A minibinder against a Rhodopirellula protein disulfide-isomerase

The binder covered a largely hydrophobic surface on a protein disulfide-isomerase from Rhodopirellula, formed by helices, strands and loops, with arginines along its edge. All structures and binding effects described here came from computation, not measurement.

Target sequence: MAAMTVFIGLVSSTASAEMPIIGKVVSSLSASKVARPSATELVSADTPMWHDDFDSGWAAARRSGRPMLIFITSEDCRFCDAMKQNTFCDASIRSRLANGFVPIILRPDTNPNILARIPVTTYPTTLLAVPRGKVIAHRVGYQPPDRLHELLGLAPSSPN

Starting binder, 65 residues: MSELRKVFEFDDGDEIYLEKDSDGRKHFYYYRNGELTLIEFKKNSEFSEDDVPFVVLIVMLKKQQ

Structure prediction before any mutation:
């Protein structure tokens, strides 16, 4: 009859994860690092690996031959935030980026020297570029998912 | 006395070179049609080989149509 059990630990299983920083929690949750569950988020089709350091994105593009999608942002940029929330959270955009591109975000806190020197003064700006050193296209301002799909379609269709 | 080394080549044959001058400072040059031109930036800063990707990005932006 001693199944008392429990008491001690179990019940107190207060929502350990509740915290908090919801966003963070969400990340943790999906992660639980675990097996990248489910059909895995990983089949990765749904979760692109964003580079927030230009050098790392450049190196990844050079290794893979994939085109780079470079999203250039500034501080206090409402349309940058809208694009992050709407366009880059769109499932088809995420899948396409994860499977064919090297997405790179340039933010003032992670790439201050680049942003101080590039000839881009309107934000957001989105570039499509290839690792052999050519900008294929660029767009100024907010791009909803359909417009971003059009931009992505300009990438070379050959294997790159 | 400088060392001049190619660090990138574009598909059209243009190139980027890195020079370490006699003072030990590093400079990047754009090579086109037999001519080297110093690549100047809005702000002075010291450069290293780690800056090649940044220089390529700047040049790509200037080369776009």
């Amino acid at each position: 009859m001693a199944a008392m059990t429990v008491f001690i630990g179990l019940v107190s299983s207060t929502a350990s994860a509740e915290m908090p920083i919801i966003g963070k929690v969400v990340s943790s949750l999906s992660a639980s690092k675990v097996a990248r569950p489910s059909a895995t988020e990983l089949v990765s089709a749904d979760t692109p690996m964003w580079h927030d350091d230009f050098d790392s994105g450049w190196a990844a593009a050079r290794r893979s031959g994939r085109p780079m999608l470079i999203f250039i942002t500034s501080e206090d940029c409402r349309f940058c935030d809208a694009m992050k929330q709407n366009t880059f959270c769109d499932a088809s955009i995420r899948s396409r980026l994860a499977n064919g591109f090297v997405p790179i975000i340039l933010r003032p806190d992670t790439n201050p020297n680049i942003l101080a020197r590039i000839p881009v003064t309107t934000y957001p700006t989105t570039l499509l570029a290839v690792p052999r050193g050519k900008v294929i296209a660029h767009r100024v301002g907010y791009q909803p998912p359909d417009r971003l799909h059009e931009l992505l379609g300009l990438a070379p269709s050959s294997p790159n | 006395m400088s060392e001049l080394r190619k660090v990138f080549e574009f598909d059209d044959g243009d190139e980027i070179y890195l020079e370490k001058d006699s003072d030990g400072r590093k400079h990047f040059y754009y090579y086109r049609n037999g001519e080297l031109t110093l690549i100047e930036f809005k702000k002075n800063s010291e450069f290293s080989e780690d800056d090649v990707p940044f220089v390529v990005l700047i040049v790509m932006l200037k080369k776009q149509q």

Initially, the binder's helix lay across target Phe54, Trp58, Ile114, Arg117, Ile118, Pro119 and Leu127, reaching His138 at its far end. Its first strand met target Trp58, Arg132 and Gly133. Each step mutated the template, meaning the best design so far, and was compared with it.

The first step changed binder phenylalanine 8 to lysine and leucine 61 to tryptophan. Predicted affinity fell sharply. Phe8 had rested against target Trp58, Arg132 and Gly133, and Leu61 against target Ile118, Pro119 and Leu127. The variant could not be placed reliably, so harm from added charge or bulk was only a possibility.

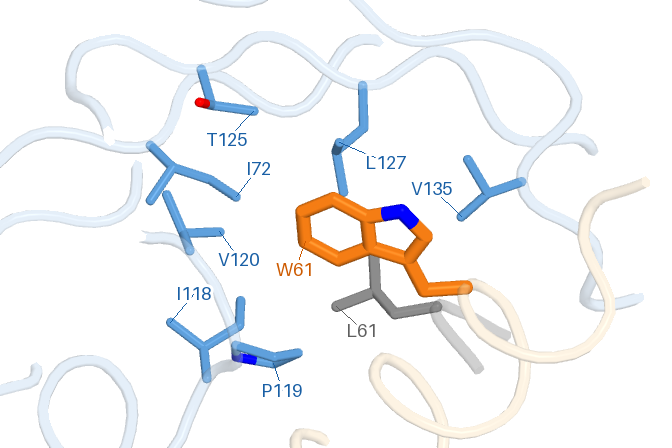
Binder leucine 61 to tryptophan, old side chain gray and new orange, with target residues including Ile118, Pro119 and Leu127 in blue. Dashes in these pictures mark polar contacts in a single prediction; only those that persist from model to model count as bonds in the text.

Next came binder proline 53 to glutamate and leucine 61 to isoleucine. In silico, affinity dropped steeply. Pro53 had sat against target Phe54 and Trp58, where a carboxylate might fit poorly, while isoleucine moved the branch point of side chain 61. No dependable complex emerged to separate these effects.

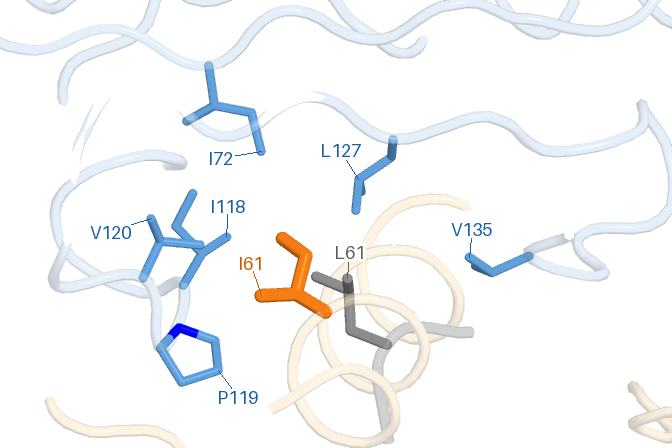
Binder leucine 61 to isoleucine near target Ile118, Pro119 and Leu127.

The third step took binder isoleucine 58 to phenylalanine and glutamine 64 to leucine. Versus the template, this variant was predicted to bind better. Position 58 moved from target Arg117 and Ile118 to Pro119, whose ring suits an aromatic partner. Leu64 gave up a hydrogen bond to target His138 but lay against it and Val135, and binder Leu61 gained target Val120. Better nonpolar packing may have been responsible, and both mutations were carried forward.

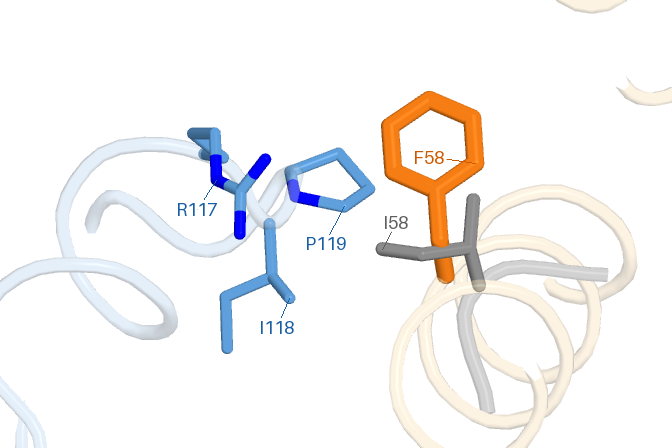
Binder isoleucine 58 to phenylalanine beside target Arg117, Ile118 and Pro119.

Binder serine 45 to glutamate, lysine 63 to arginine and leucine 64 to serine followed. With these adopted, the target was expected to be held more tightly. Ser64 still touched target Val135 and His138 and restored the histidine hydrogen bond. Neither Glu45 nor Arg63 made lasting contact, but binder Asp51 formed a salt bridge with target Arg117, and binder Asp11 a backbone hydrogen bond with target Arg132. These polar links may have helped, and all three mutations entered the template.

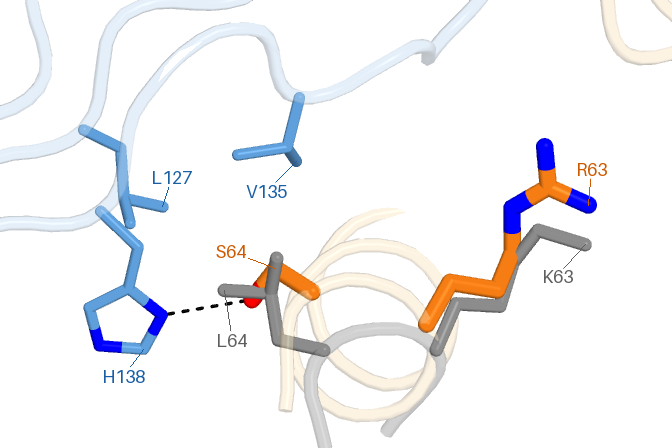
Binder leucine 64 to serine and lysine 63 to arginine, with target Leu127, Val135 and His138.

The fifth step combined binder valine 56 to lysine, phenylalanine 58 to isoleucine and leucine 61 to isoleucine. The model looked like a much worse binder than the template. Lys56 kept target Trp58 and formed a salt bridge with target Asp55, but the binder shifted. Ile58 only grazed target Pro119, and Ile61 left its hydrophobic cluster. The new charge pair apparently could not repay the lost packing.

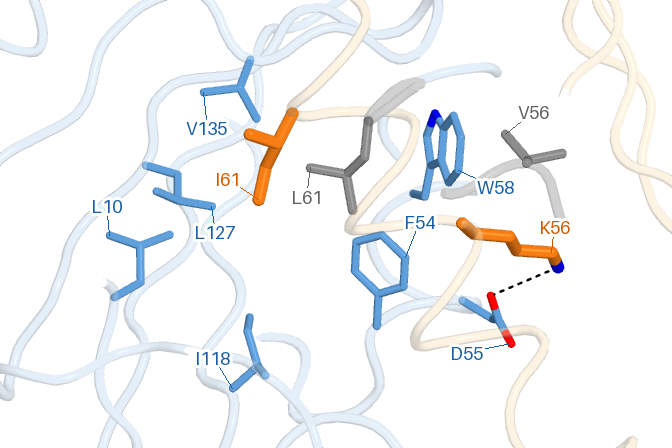
Binder leucine 61 to isoleucine and valine 56 to lysine, with target Asp55, Trp58, Ile118 and Val135.

Binder leucine 57 to phenylalanine came with phenylalanine 58 to leucine. Predicted affinity went down. Phe57 reached beyond target Phe54 and Ile118 to Ile70, Leu106, Ile114 and Leu127, while position 58 traded target Pro119 for Ile118. The salt bridge from binder Asp51 to target Arg117 also disappeared. Reaching more hydrophobic residues evidently did not ensure a better overall fit.

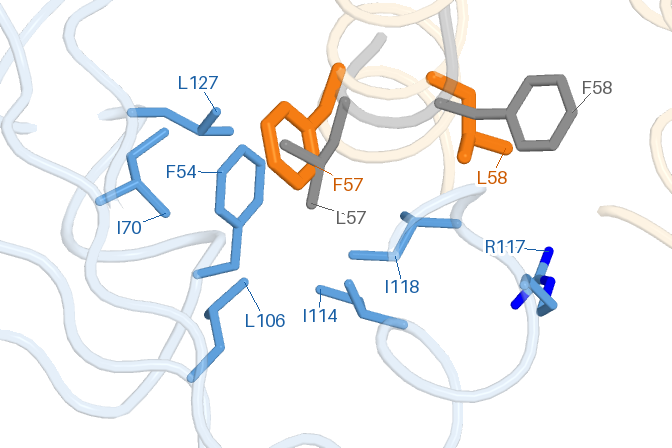
Binder leucine 57 to phenylalanine and phenylalanine 58 to leucine, with target Phe54, Ile70, Leu106 and Ile118.

The seventh step changed binder phenylalanine 8 to isoleucine, glutamate 9 to tyrosine and aspartate 11 to glutamate. In silico, affinity stayed about the same, so the template was retained. Ile8 kept target Trp58 but lost Arg132. Tyr9 settled against that arginine and made a backbone hydrogen bond to it, while position 11 lost its own. These exchanges may have roughly cancelled.

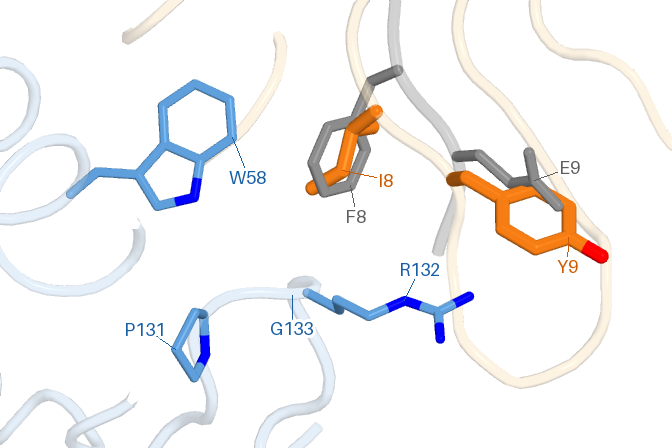
Binder phenylalanine 8 to isoleucine and glutamate 9 to tyrosine near target Trp58 and Arg132.

Then came binder phenylalanine 8 to glutamine and leucine 61 to serine. Versus the template, predicted binding was far worse. Gln8 retained only target Trp58, and Ser61 abandoned target Ile118, Pro119, Val120 and Leu127 for Val135 as the binder moved. A small polar serine probably could not fill that nonpolar site, although glutamine may have shared the blame.

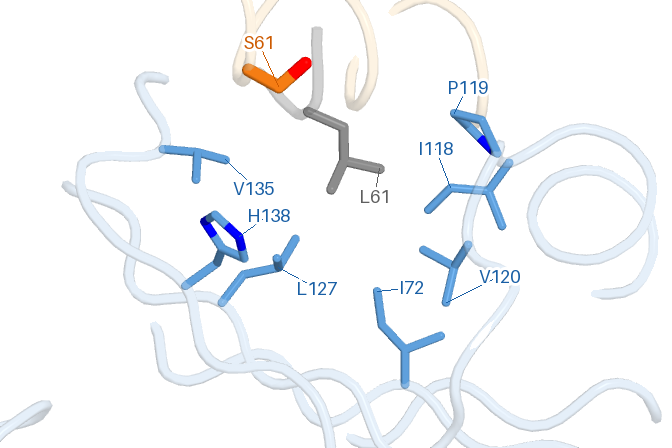
Binder leucine 61 to serine among target Ile118, Pro119, Val120, Leu127 and Val135.

The ninth step made binder leucine 38 to lysine, phenylalanine 54 to alanine and valine 56 to isoleucine. With these, the target was expected to be held much more weakly. Position 38 stayed off the interface, and Ile56 kept target Trp58. Binder Phe54 had spanned target Ile114, Arg117 and Ile118, whereas alanine reached only Ile114, and the binder was displaced. Losing the ring seemed the likeliest cause.

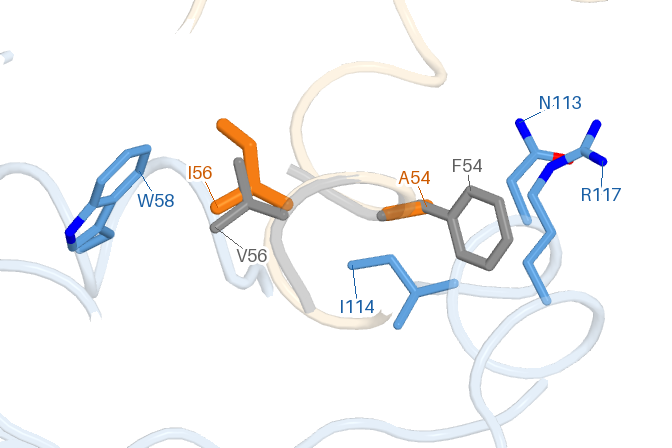
Binder phenylalanine 54 to alanine and valine 56 to isoleucine, the old binder overlaid on the new pose, with target Trp58, Ile114 and Arg117.

Binder phenylalanine 58 to isoleucine and serine 64 to glutamine restored two starting residues. Computationally, the variant looked like a far poorer binder. The template had used these positions to engage target Pro119, Val135 and His138, and the variant yielded no trustworthy arrangement. Both steps that returned isoleucine to position 58 fared badly, suggesting that the ring mattered, though neither isolated it.

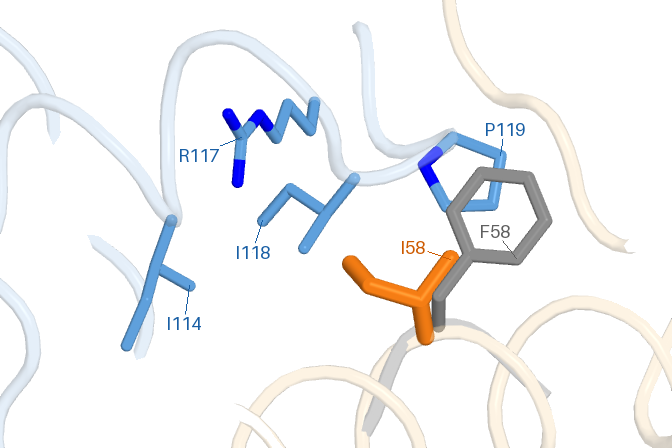
Binder phenylalanine 58 to isoleucine beside target Arg117, Ile118 and Pro119.

The eleventh step joined binder aspartate 11 to glutamate, phenylalanine 54 to alanine and leucine 61 to tryptophan. Predicted affinity declined greatly. Glu11 swapped a backbone hydrogen bond with target Arg132 for a salt bridge. Ala54 again reached only target Ile114, and Trp61 gained target His138 but lost Ile118. Both helix positions thus let go of Ile118, plausibly weakening the center of the interface.

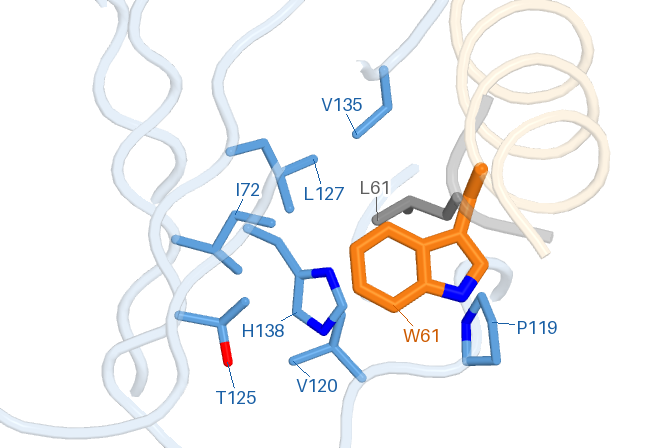
Binder leucine 61 to tryptophan among target Pro119, Val120, Leu127 and His138.

Binder glutamate 9 to tyrosine, phenylalanine 47 to tryptophan and proline 53 to arginine came next. In silico, they lowered affinity severely. Glu9 and Phe47 had only brushed target Arg132 and Arg117, respectively, whereas Pro53 had nestled against target Phe54, Asp55 and Trp58. Tyr9 had been tolerated in other company, so the two enlarged side chains at 47 and 53 were more suspect, but the placement was too uncertain to tell.

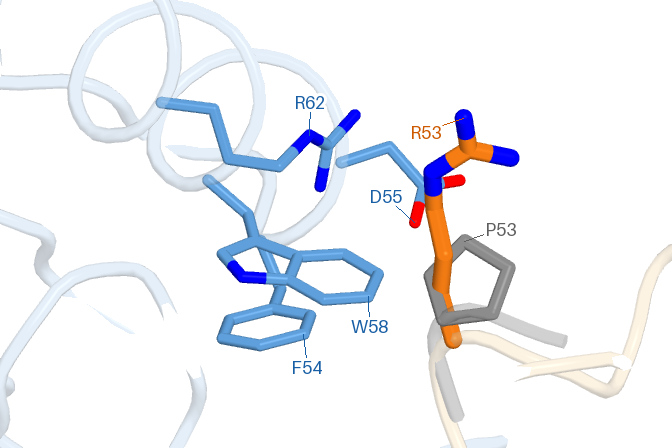
Binder proline 53 to arginine near target Phe54, Asp55, Trp58 and Arg62.

The thirteenth step changed binder phenylalanine 10 to leucine and valine 56 to leucine. The variant was predicted to bind about as well as the template, which stayed. Position 10 exchanged contact with target Gly133 for a backbone hydrogen bond to target Arg132, and Leu56 added target Phe54 to Trp58. Both positions remained hydrophobic, perhaps explaining the tolerance.

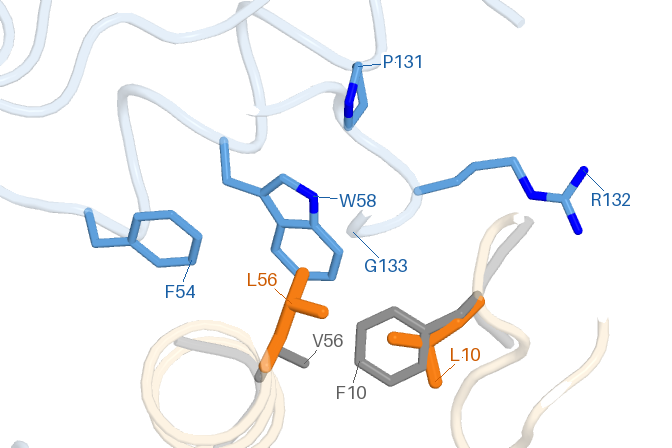
Binder valine 56 to leucine and phenylalanine 10 to leucine, with target Phe54, Trp58, Arg132 and Gly133.

Binder phenylalanine 10 to glutamate was paired with phenylalanine 54 to leucine. With this pair, the modelled hold on the target was far weaker. Glu10 lost target Gly133 and scarcely reached Arg132, despite their opposite charges. Leu54 kept target Ile114 and Arg117 but missed Ile118. Either loss of nonpolar contact could have mattered.

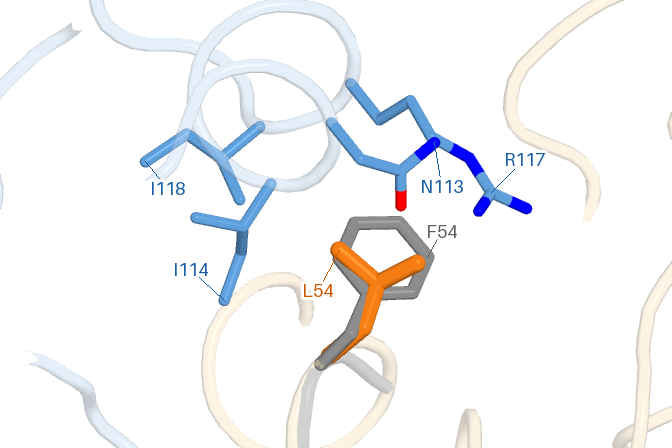
Binder phenylalanine 54 to leucine, the old binder overlaid on the new pose, with target Ile114, Arg117 and Ile118.

The fifteenth step changed binder tyrosine 31 to lysine and leucine 61 to isoleucine. In the prediction, this looked like a better binder, and it became the template. Position 31 had no persistent target contact before or after, and Ile61 kept target Ile118, Pro119, Val120 and Leu127, so the contacts did not explain the gain. The earlier setbacks with Ile61 therefore probably depended on the accompanying mutations or template.

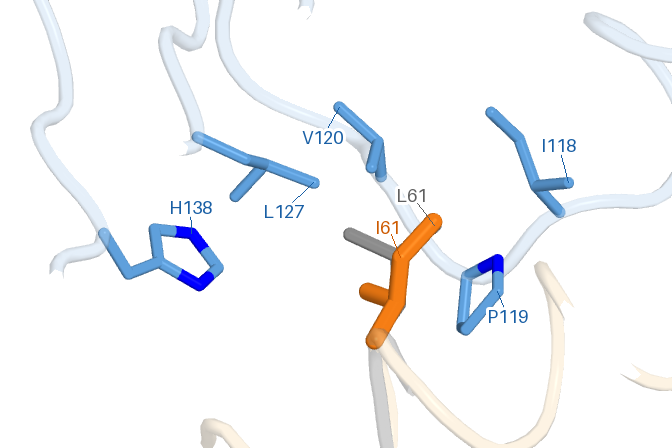
Binder leucine 61 to isoleucine, the old binder overlaid on the new pose, with target Ile118, Pro119, Val120 and Leu127.

Binder proline 53 to glutamate was then combined with phenylalanine 54 to alanine. Predicted affinity decreased. Glu53 hydrogen-bonded to the backbone of target Phe54 and Asp55, but left target Trp58 and approached the like-charged target Asp53. Ala54 lost target Ile118, and the binder slid. Repulsion and reduced packing may both have contributed.

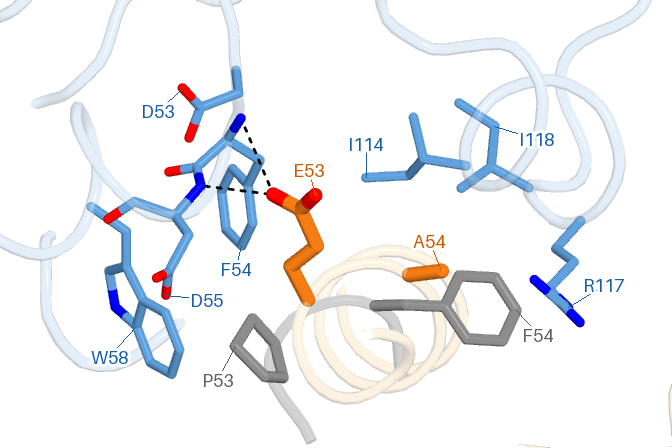
Binder proline 53 to glutamate and phenylalanine 54 to alanine, with target Asp53, Phe54, Asp55, Trp58 and Ile118.

The best design came from the fifteenth step and carried Lys31, Glu45, Phe58, Ile61, Arg63 and Ser64. It was predicted to bind far better than the start, with a confidently modelled interface.

Final binder: MSELRKVFEFDDGDEIYLEKDSDGRKHFYYKRNGELTLIEFKKNEEFSEDDVPFVVLFVMIKRSQ

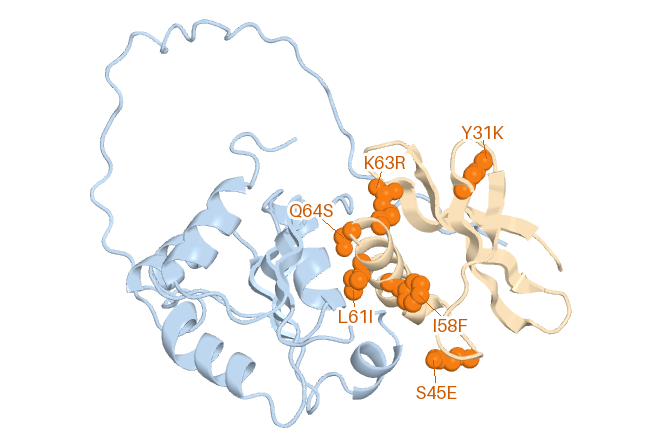
The whole final complex, target pale blue and binder pale orange, with side chains that differ from the start as orange spheres.

The predictions favored a hydrophobic helix face centered on target Ile118 and Pro119. On the binder, this meant phenylalanine at 54 across target Ile114, Arg117 and Ile118, leucine at 57, phenylalanine at 58 against target Pro119, and isoleucine or leucine at 61 reaching target Val120 and Leu127. Around target Trp58, they favored binder Pro53 and nonpolar side chains at 8 and 56, with another at 10 near target Gly133. At the rim, the favored design had binder Ser64 hydrogen-bonding to target His138, and binder Glu45 and Asp51 forming salt bridges with target Arg117.

The predictions disfavored variants with charge at binder positions 10, 53 or 56, polar residues at 8, smaller side chains at 54 or 58, phenylalanine at 57, or serine or tryptophan at 61. Because mutations always came in groups, these preferences remained inferences.